An isoleucine near the end of the chain, set among other hydrophobic side chains and close to a run of aspartates, marks the binding site on this death domain-containing protein from the sponge Amphimedon queenslandica. The binder is a 68-residue minibinder with two helices. All structures and binding changes here are computed from predicted interfaces, not measured.

Target: MVTITSSCSSSLSLFSSPLTIDQLIDVLDLLKRCGFPQTRWYELGLRLGLHKDTVDVLEAIFSRDVSRCLTKCLSKWLRRADNVDSKGGATFDSLSDALKSMNENAAADKLDQESKLISLIVL

Starting binder: SPRERIIRIITYRIRYIRTQIITLVRRLIRLIREGNPGNRRKIKRLMREIMILKIILRRLKRILARLQ

The predicted pose of the binder on its target:
């Protein structure tokens, strides 16, 4: 019965596996399925550890195109801008924690459920 | 623009392959839960198919990352 316990431990560690820019499309698609409101991209960027001036530049460049703002914000995060590794890094765990910290608890719960399968497929 | 069109094509292919992998993974889990020793060859074939698709998926994602 030892093998079953080992398999569960391996699955749980996938949530803290580092994400890279290669997963940008997967993270974007996951947030959309989880019902994350894209208008809150600015707050998400800050909660993920990006500096205010980084997200301010994105807002200035892309203005009211919230989809593009969210995409560029997550791209910066996945490329480790602003020393985000000191804030938990780019992981599904960090993304979930950020969503919870901004009271997007329904989205965070769905992300935790969905990311188990996504991690097996994309990592 | 040609760049934007290439991005859309690659994005579509990534999403399509991701869906195929999900379907195969679900089928694989069902076969494993059945526990039938006669399913061993089918399980091995599914694992090979999933591995090949994951290799293709990884390559497409790297191409997309260079374009974005």
């Amino acid at each position: 019965m030892v093998t079953i316990t080992s398999s569960c431990s391996s699955s749980l560690s996938l949530f803290s596996s580092p994400l890279t820019i290669d997963q940008l499309i997967d993270v974007l698609d996951l947030l959309k399925r989880c019902g994350f409101p894209q208008t809150r991209w600015y707050e998400l960027g800050l909660r993920l550890g990006l500096h205010k001036d980084t997200v301010d530049v994105l807002e200035a460049i892309f203005s009211r195109d919230v989809s593009r703002c969210l995409t560029k914000c997550l791209s910066k995060w996945l490329r480790r801008a602003d020393n985000v590794d000191s804030k938990g890094g780019a992981t599904f765990d960090s993304l979930s924690d950020a969503l919870k910290s901004m009271n997007e608890n329904a989205a965070a719960d769905k992300l935790d459920q969905e990311s188990k399968l996504i991690s097996l497929i994309v990592l | 623009s040609p760049r934007e069109r290439i991005i859309r094509i690659i994005t579509y292919r990534i999403r399509y392959i991701r869906t195929q992998i999900i379907t195969l993974v679900r089928r694989l889990i069902r076969l494993i839960r059945e526990g039938n020793p006669g399913n061993r060859r089918k399980i091995k074939r599914l694992m090979r198919e999933i591995m090949i698709l994951k290799i293709i998926l990884r390559r497409l994602k790297r191409i997309l990352a260079r374009l974005q």

The starting binder is the first running best, and each candidate edits the running best of the moment.

Problem: What happens when Lys54Phe and Arg62Glu are made together in the binder's second helix?

Solution: The pair is predicted to diminish binding sharply. Lys54 hydrogen-bonds to the backbone of target Leu120 and rests against Ile121, while Arg62 forms a salt bridge with target Asp22. Phenylalanine cannot donate that hydrogen bond, and glutamate would repel the aspartate. Either could explain why the candidate cannot be placed reliably.

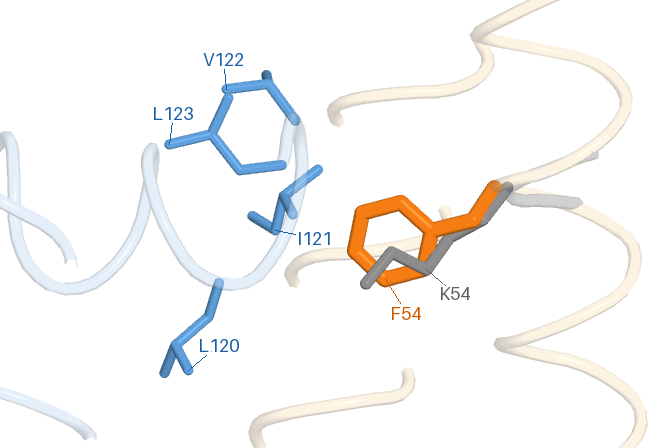
Lys54Phe is overlaid on the earlier pose near target Leu120 and Ile121, with the old side chain gray, the new one orange and target residues blue. Only one of the repeated predictions is pictured each time, with dashes for its possible hydrogen bonds; a bond that most other predictions lack is treated as absent in the text.

Problem: How do Thr11Ser and Arg15Tyr, in the first helix, fare?

Solution: They are expected to hurt badly. Both original residues touch target Ile25, and Arg15 pairs with target Asp29. The edits remove a methyl group and a positive charge, plausibly weakening both kinds of contact, and the binding mode becomes uncertain.

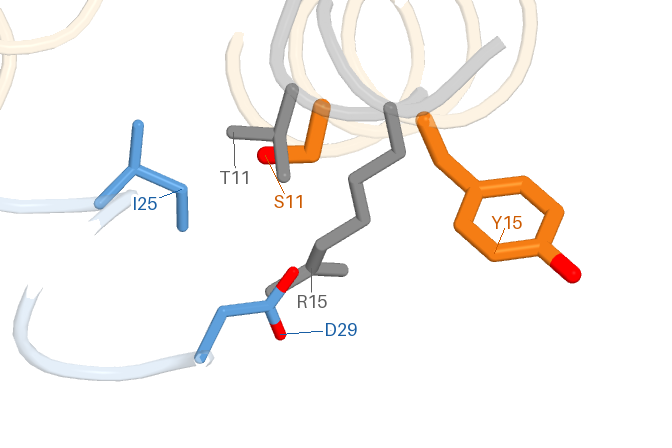
Arg15Tyr and Thr11Ser are shown with target Ile25 and Asp29.

Problem: Does Gln68Lys, at the binder's tip, matter?

Solution: It is predicted to be strongly deleterious, and no dependable pose emerges. Gln68 only grazes target Leu24, Lys72 and Arg79. Charge repulsion is conceivable, but such faint contacts do not explain so large an effect.

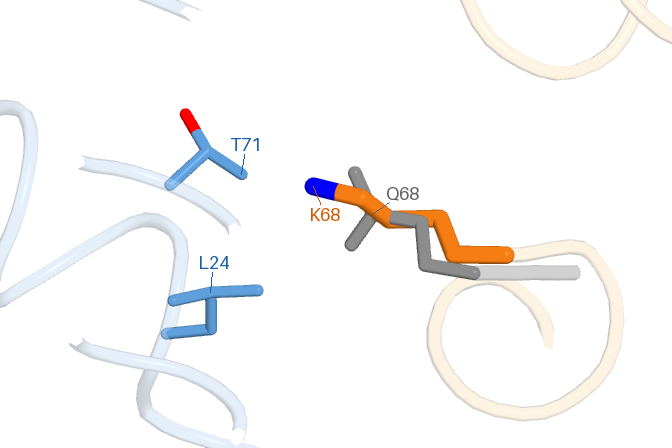
Gln68Lys is overlaid on the earlier pose near target Leu24 and Thr71.

Problem: What does Ile22Ala do in the first helix?

Solution: It is expected to reduce affinity. Binder Ile22 lies against target Ile121, and alanine is probably too short to cover that hydrophobic surface. The candidate's position on the target is left in doubt.

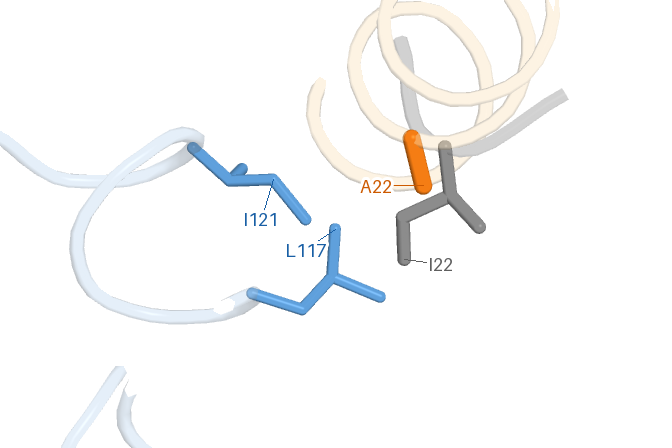
Ile22Ala is shown with target Leu117 and Ile121.

Problem: What about Arg18Phe with Ile22Glu?

Solution: Together they are predicted to diminish binding greatly, with no clear docking arrangement. Arg18 bridges target Asp26 and Asp29, despite the like charge of target Arg33 nearby. Phenylalanine gives up those salt bridges, and glutamate would put a charge against target Ile121. Both look costly, though their effects cannot be separated.

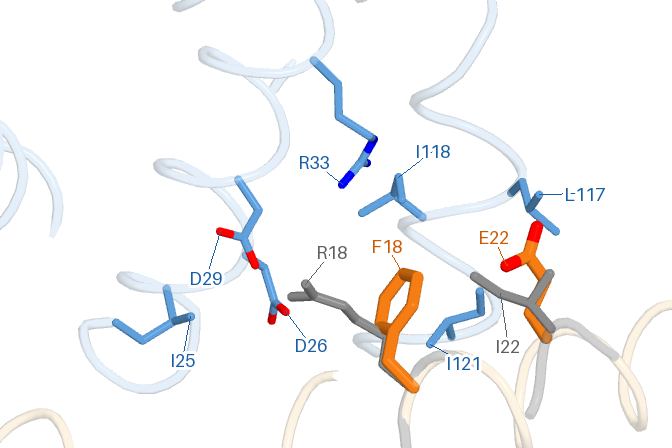
Arg18Phe and Ile22Glu are shown with target Asp26, Asp29, Arg33 and Ile121.

Problem: How does the binder respond to Arg15Asp and Arg62Phe?

Solution: A large loss of affinity is expected. The arginines pair with target Asp29 and Asp22, respectively. Neither replacement can do so, and Asp15 would face its own charge, which may be why no convincing complex forms in the prediction.

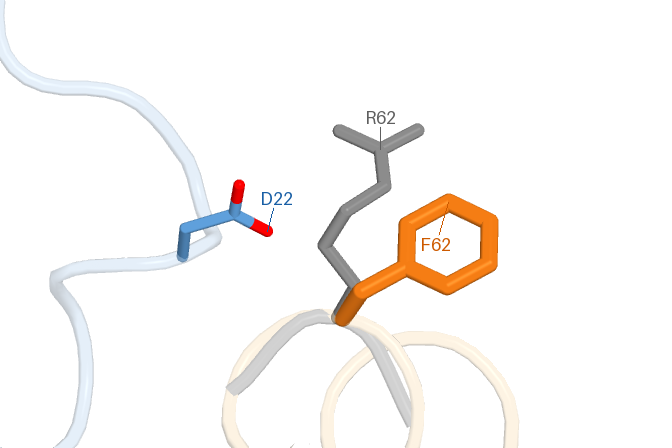
Arg62Phe is overlaid on the earlier pose beside target Asp22.

Problem: What follows from Ile21Leu, a swap of isomers in the first helix?

Solution: It is predicted to boost binding. Leucine keeps the contact with target Ile121. Binder Val25 and Arg26 now reach target Leu117, while binder Ala65 loses touch with target Ile21. Leucine's different branching may let the helix settle closer to the hydrophobic patch. This candidate becomes the running best.

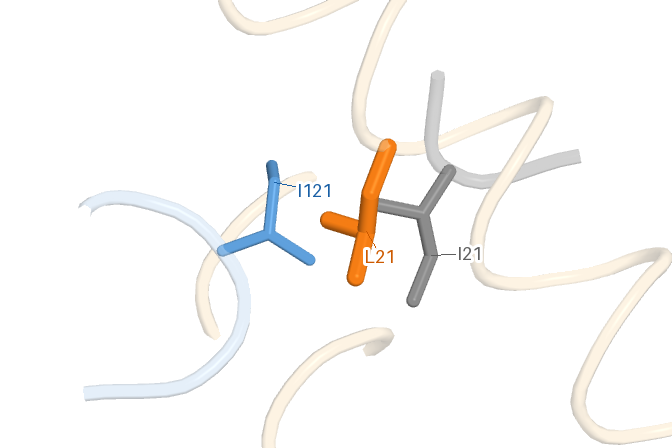
Ile21Leu is shown with target Ile121.

Problem: What is the effect of Ile22Phe and Ala65Ile, one in each helix?

Solution: The pair is expected to enhance affinity greatly. Binder Ile22 by now touches target Leu117, Ile118 and Ile121, and the phenylalanine ring lies on Leu117 and Ile121. Ala65 had no lasting contact, whereas Ile65 reaches target Ile21 and Asp22. More buried hydrophobic surface is a likely reason, though neither edit can be credited alone. Both are carried forward.

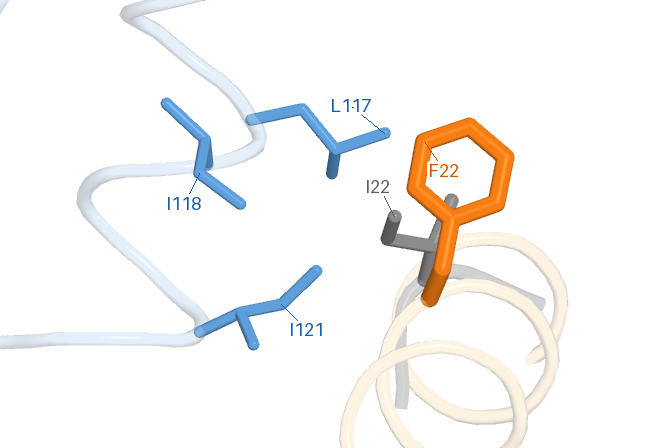
Ile22Phe is shown with target Leu117, Ile118 and Ile121.

Problem: Where do Val25Ala and Arg62Thr lead?

Solution: They are predicted to be highly deleterious, leaving the pose unresolved. Binder Val25 nestles against target Leu117, Leu120 and Ile121, so alanine probably leaves a gap. Arg62 only brushes target Asp22 here, but losing its charge may also count.

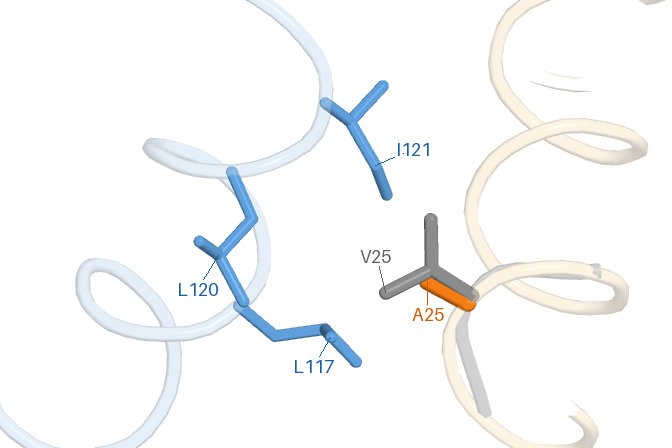
Val25Ala is overlaid on the earlier pose near target Leu117, Leu120 and Ile121.

Problem: How do the neighbouring edits Leu57Tyr and Arg58Ile fare in the second helix?

Solution: They are expected to help. Leu57 hardly reached target Ile121, and Arg58 hardly reached target Asp22. Tyr57 now rests on Ile121 and hydrogen-bonds to target Asp26, while Ile58 sits against Asp22. Binder Lys61 also gains a hydrogen bond to the Asp22 backbone. Tyrosine's ring and hydroxyl seem suited to this border between hydrophobic and acidic surface, although the gain belongs to the pair. Both join the running best.

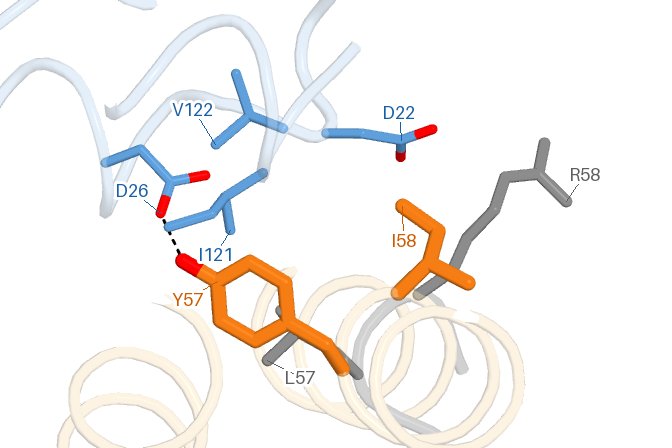
Leu57Tyr and Arg58Ile are shown with target Asp22, Asp26 and Ile121.

Problem: What comes of Ile32His in the first helix and Lys61Arg in the second?

Solution: They are predicted to diminish binding steeply. His32 hydrogen-bonds to target Thr5, where isoleucine had no stable contact. Arg61 keeps lysine's contacts with target Ile25 and Asp26, but its backbone hydrogen bond moves from target Asp22 to Val122. Meanwhile, binder Val25 loses target Leu120, and Ile58 and Arg62 stop packing against Asp22. The new bonds may come at the expense of the overall fit.

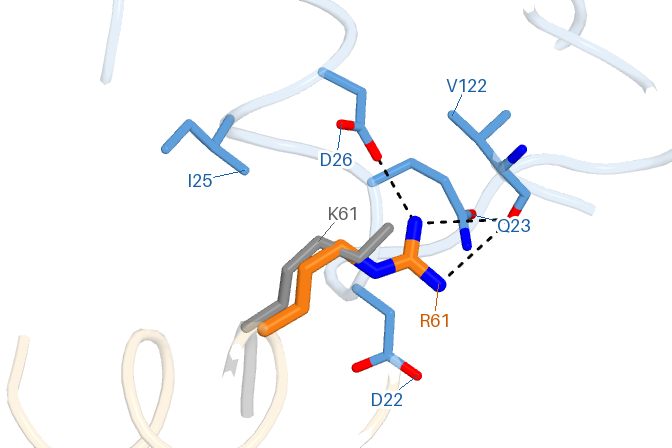
Lys61Arg is shown with target Asp22, Ile25, Asp26 and Val122.

Problem: What do Ile50Trp and Ile65Arg do in the second helix?

Solution: They are expected to reduce affinity severely, and the binder finds no trustworthy placement. Ile50 touches target Ile4, and Ile65 touches target Ile21. Tryptophan may be too bulky for the former site, and arginine too polar for the latter.

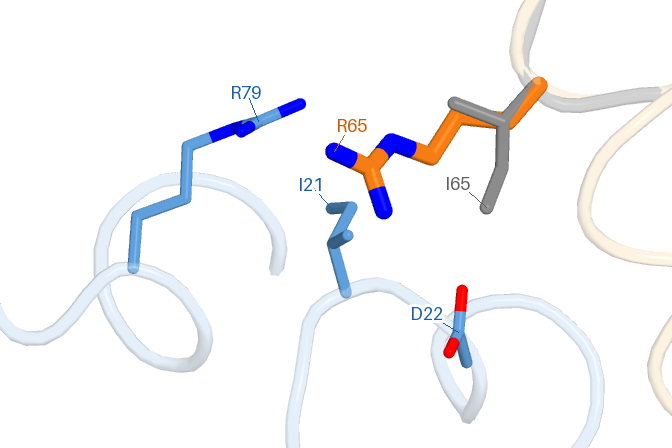
Ile65Arg is overlaid on the earlier pose near target Ile21, Asp22 and Arg79.

Problem: How about Arg15Phe with Ile32Met?

Solution: This combination is predicted to hurt considerably. Phe15 gives up the salt bridge to target Asp29 and finds nothing in its place. Position 32 stays clear of the target with either side chain. Binder Tyr57 gains packing against target Asp26, apparently too little to offset the lost charge pair.

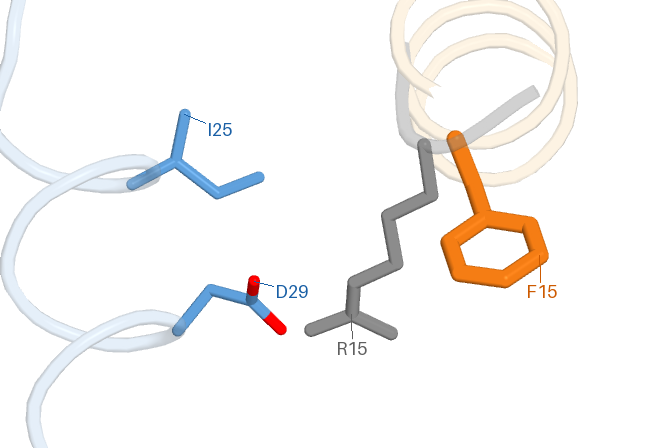
Arg15Phe is shown with target Ile25 and Asp29.

Problem: What results from Ile50Val and Arg62Phe?

Solution: Binding is predicted to diminish markedly, and the pose becomes unreliable. Valine may fall short of target Ile4, which Ile50 touches. Phenylalanine cannot keep the salt bridge that Arg62 makes with target Asp22 in the running best. Either loss could be responsible.

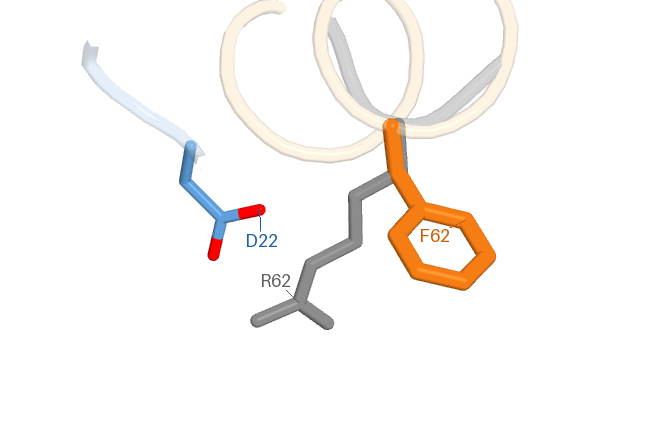
Arg62Phe is overlaid on the earlier pose next to target Asp22.

Problem: What does Ile58Ser do on its own?

Solution: It is predicted to be very deleterious. Serine loses isoleucine's contact with target Asp22. Although Tyr57 gains packing on target Asp26, binder Ile14 leaves target Ile25 and Arg15 loses its salt bridge with Asp29. A larger side chain at 58 thus seems to steady the wider interface.

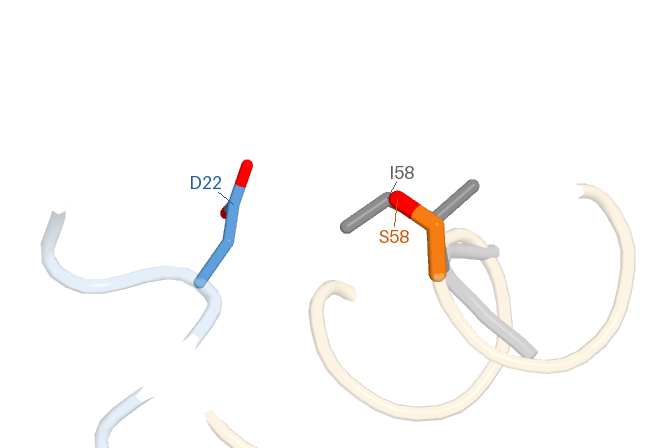
Ile58Ser is shown with target Asp22.

Problem: How do Arg18Glu and Lys61Met, on different helices, perform?

Solution: They are expected to hurt greatly, with no credible pose. Both original residues pair with target Asp26. Arg18 also binds Asp29, while Lys61 touches target Ile25 and bonds to the Asp22 backbone. Methionine lacks lysine's charged tip, and glutamate would probably be repelled by the aspartates, even with target Arg33 nearby.

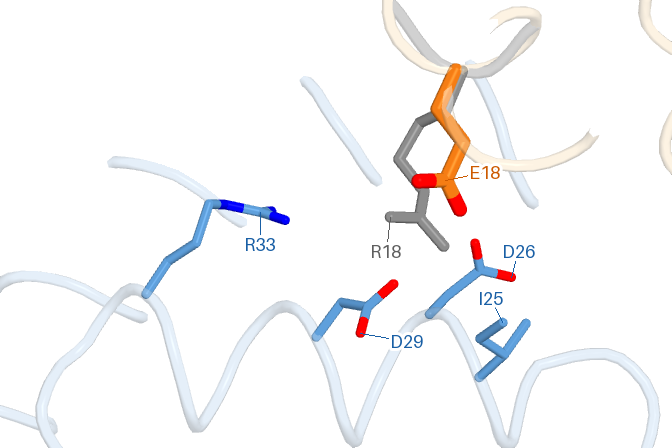
Arg18Glu is overlaid on the earlier pose near target Asp26, Asp29 and Arg33.

Problem: What happens with Arg18Ala and Phe22Ala?

Solution: A steep fall in affinity is expected, and the docking is uncertain. The edits remove Arg18's salt bridges to target Asp26 and Asp29, along with the ring that covers target Leu117, Ile118 and Ile121 in the running best. Alanine is presumably too small for either role.

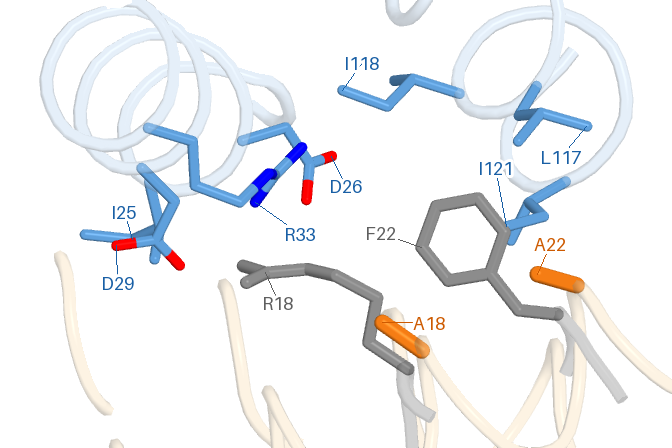
Arg18Ala and Phe22Ala are shown with target Asp26, Asp29, Leu117, Ile118 and Ile121.

Problem: What does Leu28Tyr change in the first helix?

Solution: It is predicted to be neutral. Leu28 merely skims target Ile4, and tyrosine makes no lasting contact, so the position seems peripheral. The edit is not kept.

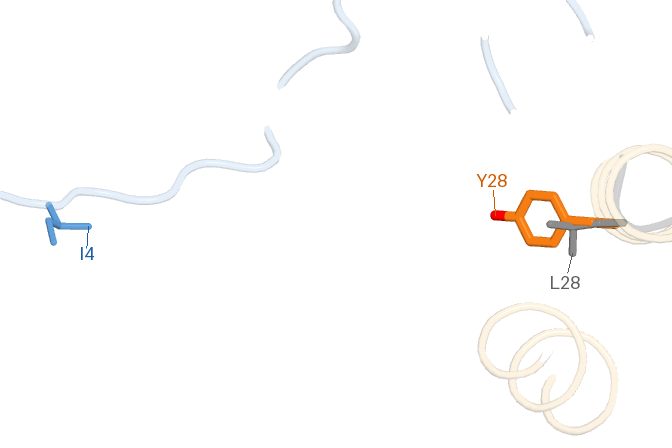
Leu28Tyr is shown with target Ile4.

The best design overall carries Ile21Leu, Ile22Phe, Leu57Tyr, Arg58Ile and Ala65Ile. It is predicted to bind far better than the starting binder, through a confidently modelled interface.

Final binder: SPRERIIRIITYRIRYIRTQLFTLVRRLIRLIREGNPGNRRKIKRLMREIMILKIIYIRLKRILIRLQ

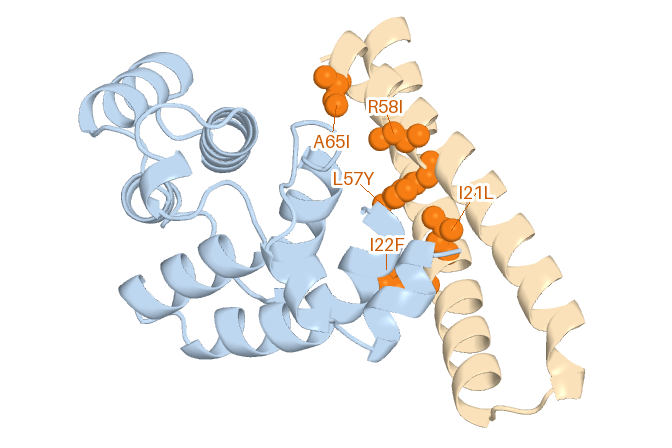
The whole final complex is shown with the target pale blue, the binder pale orange and the side chains that differ from the start as orange spheres.

The predictions favor a binder that serves both faces of this site. The hydrophobic patch of target Leu117, Ile118, Leu120 and Ile121 is best covered by binder Leu21, Phe22 and Val25, with Lys54 bonding to the backbone at its edge. The acidic stretch of target Asp22, Asp26 and Asp29 favors positive partners: arginine at binder positions 15, 18 and 62, and lysine at 61. Tyr57 links the two regions, and Ile58 rests on Asp22. Around them, binder Ile14 and Leu64 meet target Ile25, Ile50 meets target Ile4, and Ile65 meets target Ile21.

The predictions argue against removing or reversing the positive charges that face the aspartates, shrinking side chains at binder positions 22, 25 or 58, putting charged residues at 22 or 65, and placing lysine at 68. Many of these edits were tried only in pairs, so the single-edit evidence for bulk at 22 and 58 is firmer than the case for any one salt bridge.